The target is a type II toxin-antitoxin system mRNA interferase toxin of the bacterial RelE/StbE family.

Target sequence: MKYSSMTKPVYQIRFHPGIKKDLKGIPANIRQKISVSIKELAVNPHIGYKLAGRYKGQMAYDFSYRYRIIYEIDKNNRNLIVLEVWHRSRDYKK

Starting nanobody, numbered sequentially along the chain: DVQLQASGGGSVQAGGSLRLSCVASQNISSIYTMGWYRQVPGSQRERVALIYGTLTIYAGSVEGRFTISRDNAKNSIYLQMNNLKPEDSAVYYCRALRRSEYWGQGTQVTVSS

Computed backbone of the complex, before any changes:
């Protein structure tokens, strides 16, 4: 069996309303790459990693060194819910 | 900082209904992920329901019986709990999440058979 046997249901992409604010000021070419990454997550959401602490039950996908997509998989309704986009210099803290 | 005040708990017989309310100290516009969690003594706090804008997610044990809703004009979220069962007895907490998390104080729900 080749790659076709691994086809999974595509999740419907849903956005948390806060995403508009998160994407504000991000260059258009980067926003396009974020969009491509979200589409890949809708097909294969396990390419990200599980979060802990206050984000337990949610997942992250690091688009680049600078950007992180926070999302949740709603398996029952087949929704990929895009929750937040973090930018390292703006949203990360040590 | 967001301060949350949960209320509406109480004692009811099995099959009854309760409506929990959670009022925020400031505008909890749609950018927060809001939710209800519950905890029984000796267990960890568990997710009951979340609301992302207009989208909702429920724990399997409450789906079809509980409804989370949001009223942005009142800076509030609600949990309508119908057909309550003794296993729903717990302290219920509301939470707001956006980078940081904020918890309301708990409100006790006790369901007697």
């Amino acid at each position: 069996m080749k790659y076709s046997s691994m086809t999974k249901p595509v999740y419907q992409i849903r956005f948390h309303p806060g995403i508009k604010k998160d994407l504000k000021g991000i260059p258009a070419n980067i926003r396009q790459k974020i969009s491509v990454s979200i589409k890949e997550l809708a097909v294969n959401p396990h390419i990200g990693y599980k979060l802990a602490g206050r984000y337990k039950g949610q997942m992250a996908y690091d688009f680049s060194y600078r950007y992180r997509i926070i999302y949740e998989i709603d398996k029952n309704n087949r929704n990929l819910i895009v929750l937040e986009v973090w930018h390292r210099s703006r949203d990360y803290k040590k | 900082d967001v301060q949350l005040q949960a209320s509406g708990g109480g004692s009811v017989q099995a099959g009854g209904s309760l409506r929990l309310s959670c009022v925020a100290s400031q505008n909890i516009s749609s950018i927060y992920t809001m939710g209800w969690y519950r905890q029984v003594p000796g267990s960890q706090r568990e997710r009951v329901a979340l609301i992302y804008g207009t989208l909702t997610i429920y724990a399997g044990s409450v789906e079809g019986r509980f409804t989370i809703s949001r009223d942005n004009a009142k800076n509030s979220i609600y949990l309508q709990m119908n057909n309550l069962k003794p296993e729903d007895s717990a302290v219920y907490y509301c939470r707001a999440l956006r980078r940081s998390e904020y918890w309301g104080q708990g409100t006790q729900v006790t369901v007697s058979s």

All structures and outcomes here come from computational prediction, and none has been confirmed by experiment.

Q: The binder's L55, in CDR2, rests against the target's R14 and I81. How does L55Y fare compared with the parent, here the starting design?

A: It is predicted to fare about equally, so leucine stays. The tyrosine hydrogen-bonds to target D74 and N79 and lies against N79 and I81. The binder's I57 loses its contact with I81, however, which may cancel the gain.

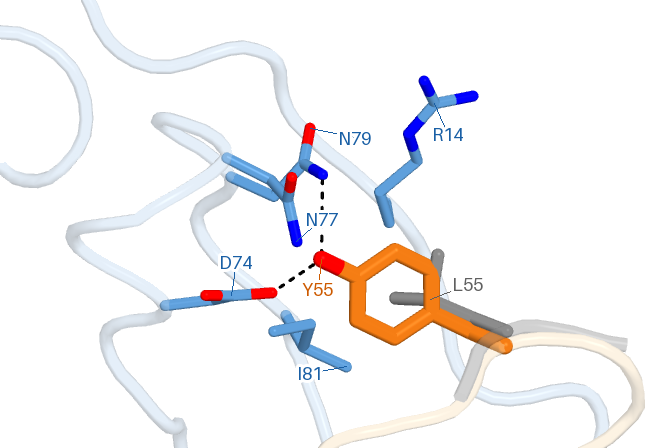
L55Y is shown with the old side chain in gray, the new one in orange, and target R14, D74, N79 and I81 in blue. Throughout, dashed lines are the polar contacts of just the one model drawn; the text counts only contacts that most of the models share.

Q: In CDR1, the binder's I31 touches target G18. What is the consequence of I31K for binding?

A: Greatly reduced binding is predicted. The variant cannot be placed reliably on the target, so its contacts are unknown. A long, charged side chain may fit poorly this close to the target's backbone.

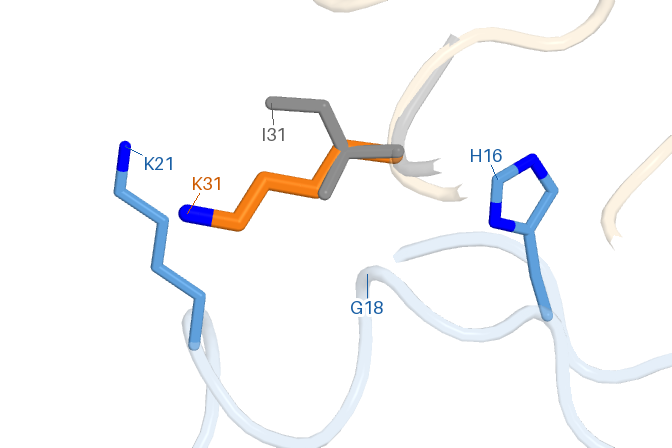
I31K is overlaid on the parent's pose beside target H16, G18 and K21.

Q: The binder's L97, in CDR3, lies against R54 and Y55 in a target loop. Is L97N favourable or unfavourable?

A: Unfavourable, according to the prediction, and no dependable arrangement emerges. Polar asparagine probably cannot supply the nonpolar surface that leucine offers these large side chains.

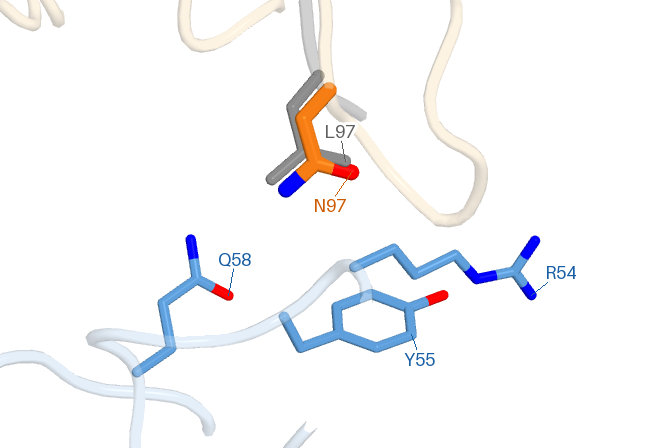
L97N is shown with target R54, Y55 and Q58.

Q: I57 in the binder's CDR2 contacts target E72, D74 and I81. Does I57Y affect binding?

A: It seems to: predicted binding weakens sharply. The resulting geometry is uncertain, but an aromatic ring may be too bulky for this spot on the target's strands.

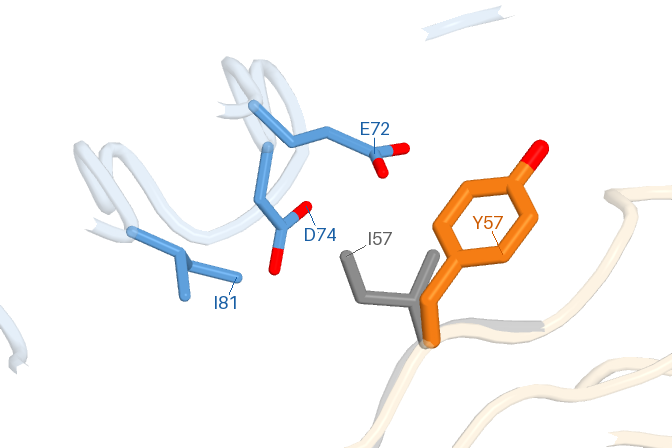
I57Y is overlaid on the parent's pose beside target E72, D74 and I81.

Q: The binder's E101, in CDR3, sits against target R54. In what direction, if any, would E101I move binding?

A: Steeply downward in the model, leaving no trustworthy complex. The parent shows no salt bridge here, but a negative charge near the arginine may still help.

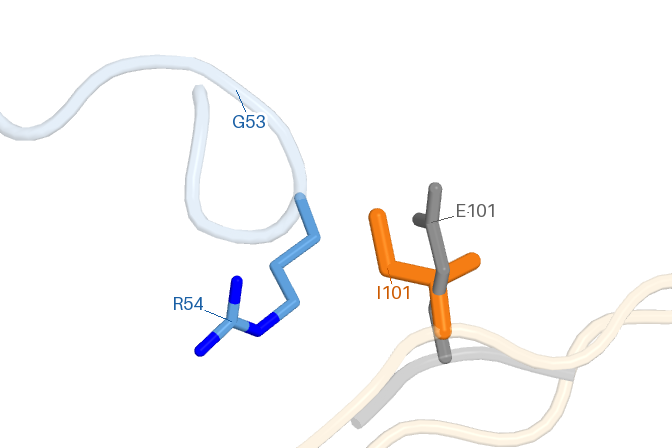
E101I is overlaid on the parent's pose beside target G53 and R54.

Q: R99 in the binder's CDR3 forms salt bridges with target D22, E84 and D91, and its backbone hydrogen-bonds to R54 and Y55. It also leans on target W86 and D91, near the like-charged R90. How does R99V fare?

A: It is predicted to fare far worse, and its placement is unresolved. Valine has neither the reach nor the charge to engage the acidic cluster, which likely outweighs any relief from repulsion by R90.

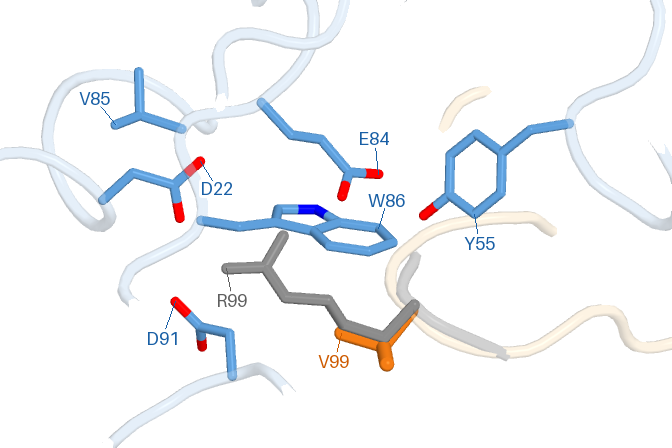
R99V is overlaid on the parent's pose beside target D22, E84, W86 and D91.

Q: The binder's Y52, in CDR2, nestles against target H16, I81 and L83 and hydrogen-bonds to E72. What does Y52R mean for binding?

A: Much weaker binding is expected, with no clear docking position. Arginine could in principle pair with E72, but it is probably a poor substitute for a ring on this largely nonpolar patch.

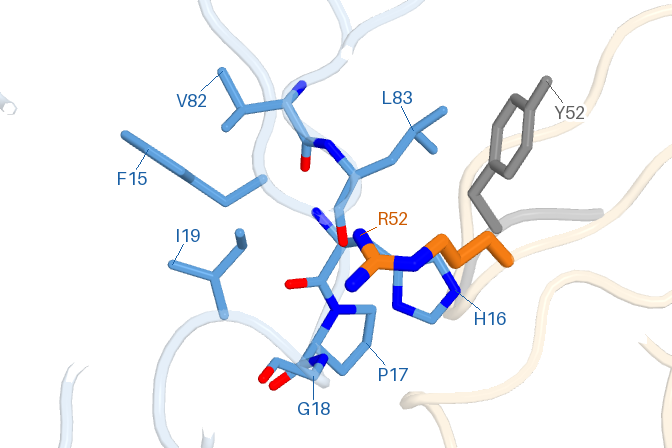
Y52R is overlaid on the parent's pose beside target H16, P17, G18 and L83.

Q: Is L55V, at the binder leucine that touches target R14 and I81, favourable or unfavourable?

A: Strongly unfavourable in the prediction, which yields no reliable contacts. Since leucine and tyrosine both serve here, valine may be too short to reach the target.

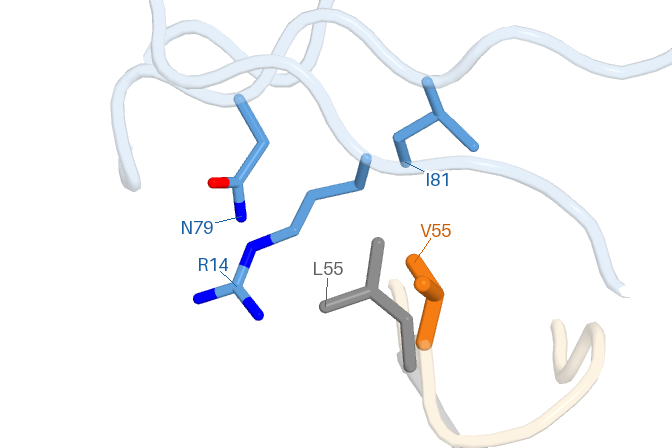
L55V is overlaid on the parent's pose beside target R14, N79 and I81.

Q: T33 in the binder's CDR1 hydrogen-bonds to target H16. Does T33Q affect how the nanobody binds?

A: It seems to: predicted binding improves, and the T33Q design becomes the parent. Glutamine gives up the bond to H16, forms hydrogen bonds with target Q58 and E84, and settles against L83. Its extra length apparently carries an amide, able both to donate and to accept hydrogen bonds, to partners beyond threonine's reach.

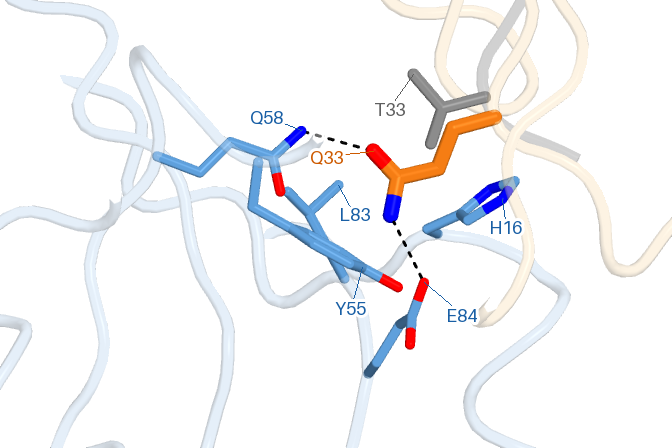
T33Q is shown with target H16, Q58, L83 and E84.

Q: In this parent, the binder's R99 keeps its salt bridges to target D22, E84 and D91 and also hydrogen-bonds to the backbone of V85. Which way, if any, would R99G move binding?

A: Far downward, by prediction, and the binder has no well-defined position. Glycine removes all of the side chain's interactions and may also make CDR3 too flexible.

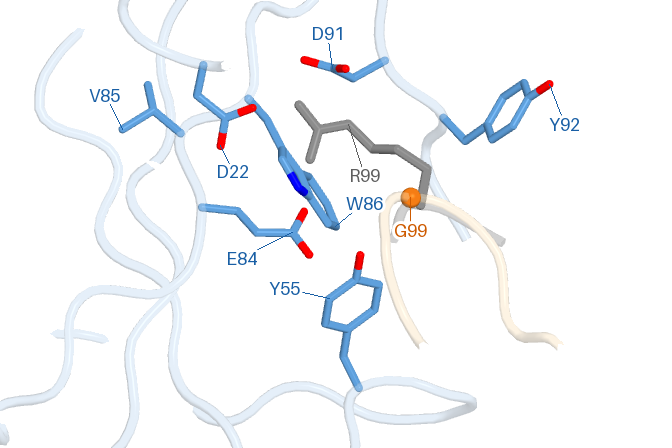
R99G is overlaid on the parent's pose beside target D22, E84, V85 and D91.

Q: Besides pairing with those acids, the binder's R99 lies along target W86. How does R99L compare with the parent?

A: It fares far worse in the model, without a credible bound structure. Leucine might mimic the nonpolar stem of arginine, so this result suggests that the charged tip is what the site needs.

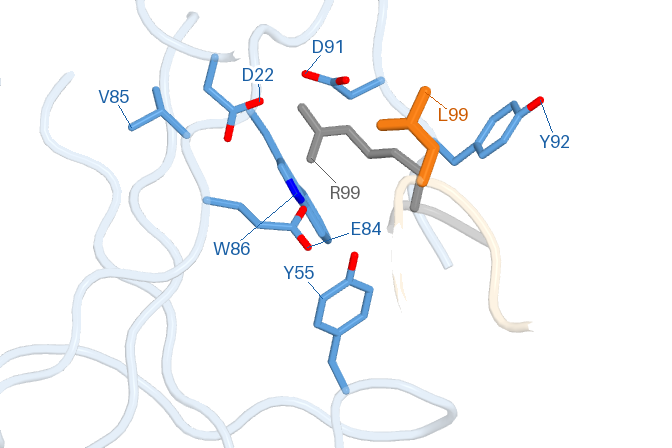
R99L is overlaid on the parent's pose beside target D22, E84, W86 and D91.

Q: The binder's Y32, in CDR1, hydrogen-bonds through its backbone to target H16. What is the binding consequence of Y32N?

A: Predicted binding falls greatly, and the complex becomes uncertain. The contact does not explain this, since asparagine has the same backbone. Perhaps the ring helps hold the loop in shape.

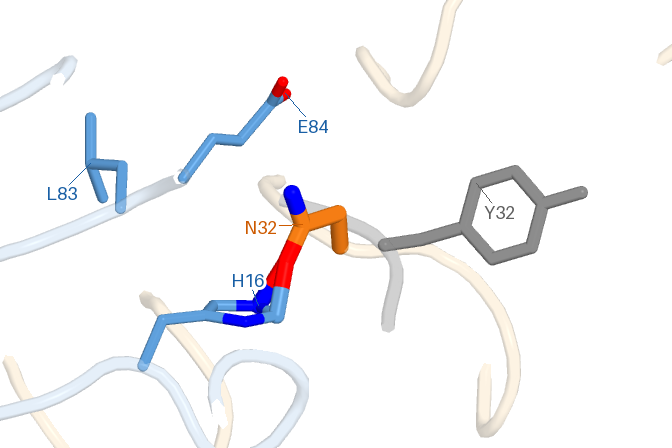
Y32N is shown with target H16, L83 and E84.

Q: The binder's Q33 hydrogen-bonds to target Q58 and E84 and touches L83. Is Q33G favourable or unfavourable?

A: It is computed to be very unfavourable, with no settled placement. Glycine has no side chain to reach these partners, and it may loosen CDR1 as well.

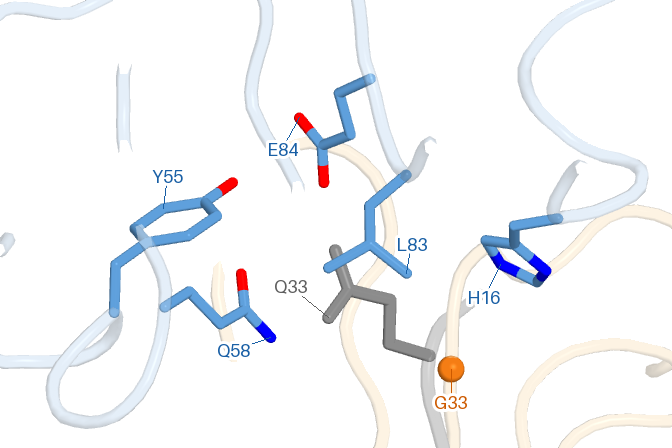
Q33G is overlaid on the parent's pose beside target Q58, L83 and E84.

Q: The binder's I31 now rests against both G18 and K21 in a target helix. Does I31T affect binding?

A: It appears to: modelled binding improves, making T33Q/I31T the parent. Threonine keeps the G18 contact, loses the one with K21, and hydrogen-bonds through its backbone to target H16. Branched like isoleucine but smaller, and without lysine's length or charge, it may let the loop sit closer to the target.

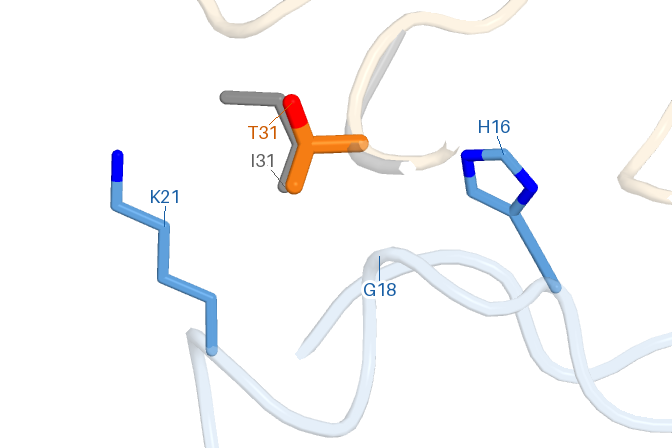
I31T is shown with target H16, G18 and K21.

Q: S30 in the binder's CDR1 touches target P17, while its backbone hydrogen-bonds to H16 and to the backbone of G18. In what direction, if any, would S30T move binding?

A: In neither: predicted binding stays about level, and serine is kept. Threonine makes the same contacts. Because the hydrogen bonds come from the backbone, an extra methyl group probably matters little.

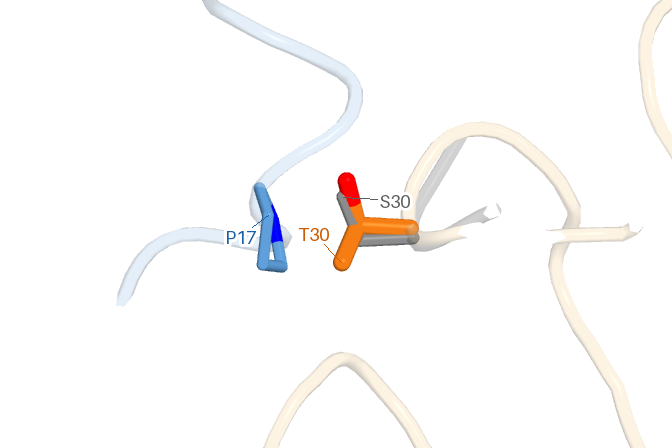
S30T is shown with target P17.

Q: The binder's Q33 still links target Q58 and E84 and lies against L83. How does Q33K fare?

A: Far worse than the parent, by prediction, and its contacts cannot be read with confidence. Lysine might seem to suit the acidic E84, but its tip cannot accept a hydrogen bond, and it may add excess charge where the binder's R99 already pairs with that acid.

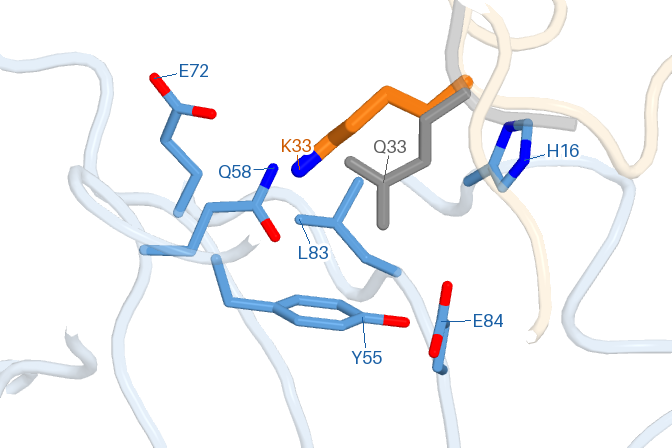
Q33K is overlaid on the parent's pose beside target Q58, E72, L83 and E84.

Q: The binder's Y52 now hydrogen-bonds to target Q58 as well as E72, and still contacts H16, I81 and L83. What does Y52R do to binding in this parent?

A: It sharply reduces predicted binding, as it does in the starting design, and again no convincing complex forms. The CDR1 replacements apparently cannot make up for losing the ring.

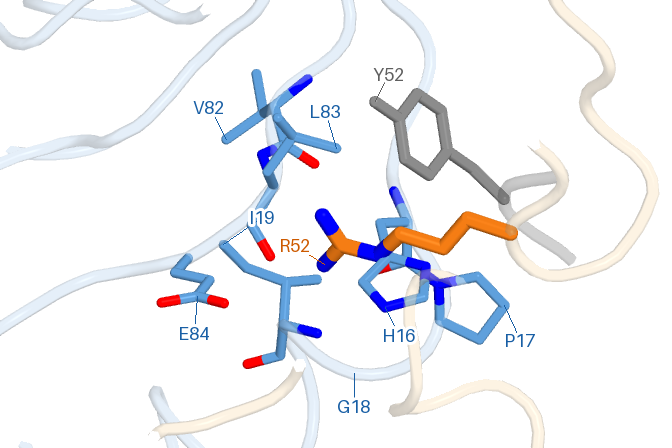
Y52R is overlaid on the parent's pose beside target H16, L83 and E84.

Q: The binder's L97 remains against target R54 and Y55. Is L97I favourable or unfavourable?

A: Highly unfavourable in the model, with the binding mode left in doubt, so leucine stays. Isoleucine is just as nonpolar but branches nearer the backbone. Together with L97N, this suggests that both shape and nonpolar character matter here.

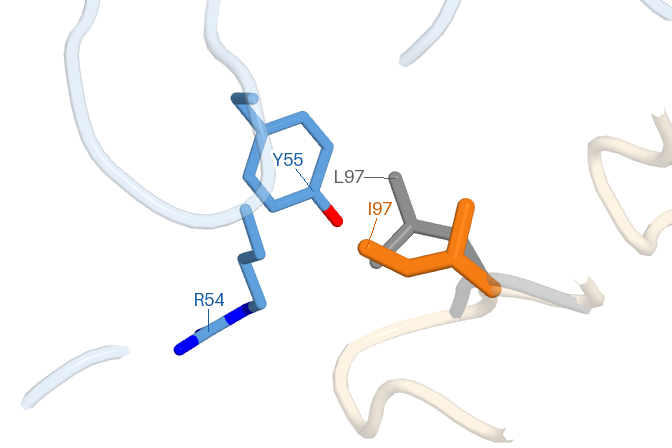
L97I is shown with target R54 and Y55.

The best design overall carries I31T/T33Q and is predicted to bind far better than the starting nanobody, with a confidently modelled interface.

Final sequence: DVQLQASGGGSVQAGGSLRLSCVASQNISSTYQMGWYRQVPGSQRERVALIYGTLTIYAGSVEGRFTISRDNAKNSIYLQMNNLKPEDSAVYYCRALRRSEYWGQGTQVTVSS

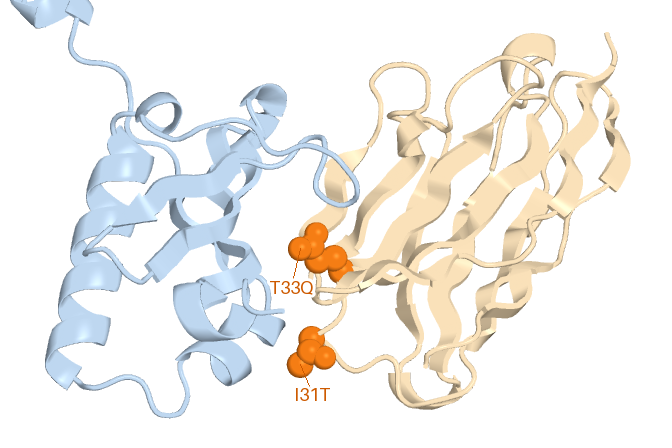
The whole final complex is shown with the target in pale blue, the binder in pale orange, and the I31T/T33Q side chains as orange spheres.

Q: What does this target want from a binder?

A: In CDR3, the predictions favour arginine at 99, reaching the target's acidic D22, E84 and D91, with leucine at 97 against target R54 and Y55 and glutamate at 101 beside R54. In CDR2, they favour tyrosine at 52 over target H16, I81 and L83, isoleucine at 57, and a side chain with the reach of leucine or tyrosine at 55.

The gains come from CDR1: glutamine at 33 links target Q58 and E84, and a small threonine at 31 suits the surface around H16 and G18. Serine or threonine serves at 30, and tyrosine is preferred at 32. The binder's R47 and R98 form salt bridges with target E72 and D22 respectively, and its R95 hydrogen-bonds to the backbone of target R54, though no trial tests their importance.

The predictions argue against lysine at 31 or 33, arginine at 52, glycine at 33, asparagine at 32 or 97, a bulky ring at 57, and removing the charge at 99 or 101. Even the mild-looking L55V and L97I are costly in the model, so the nonpolar contacts seem to need a matching length and shape.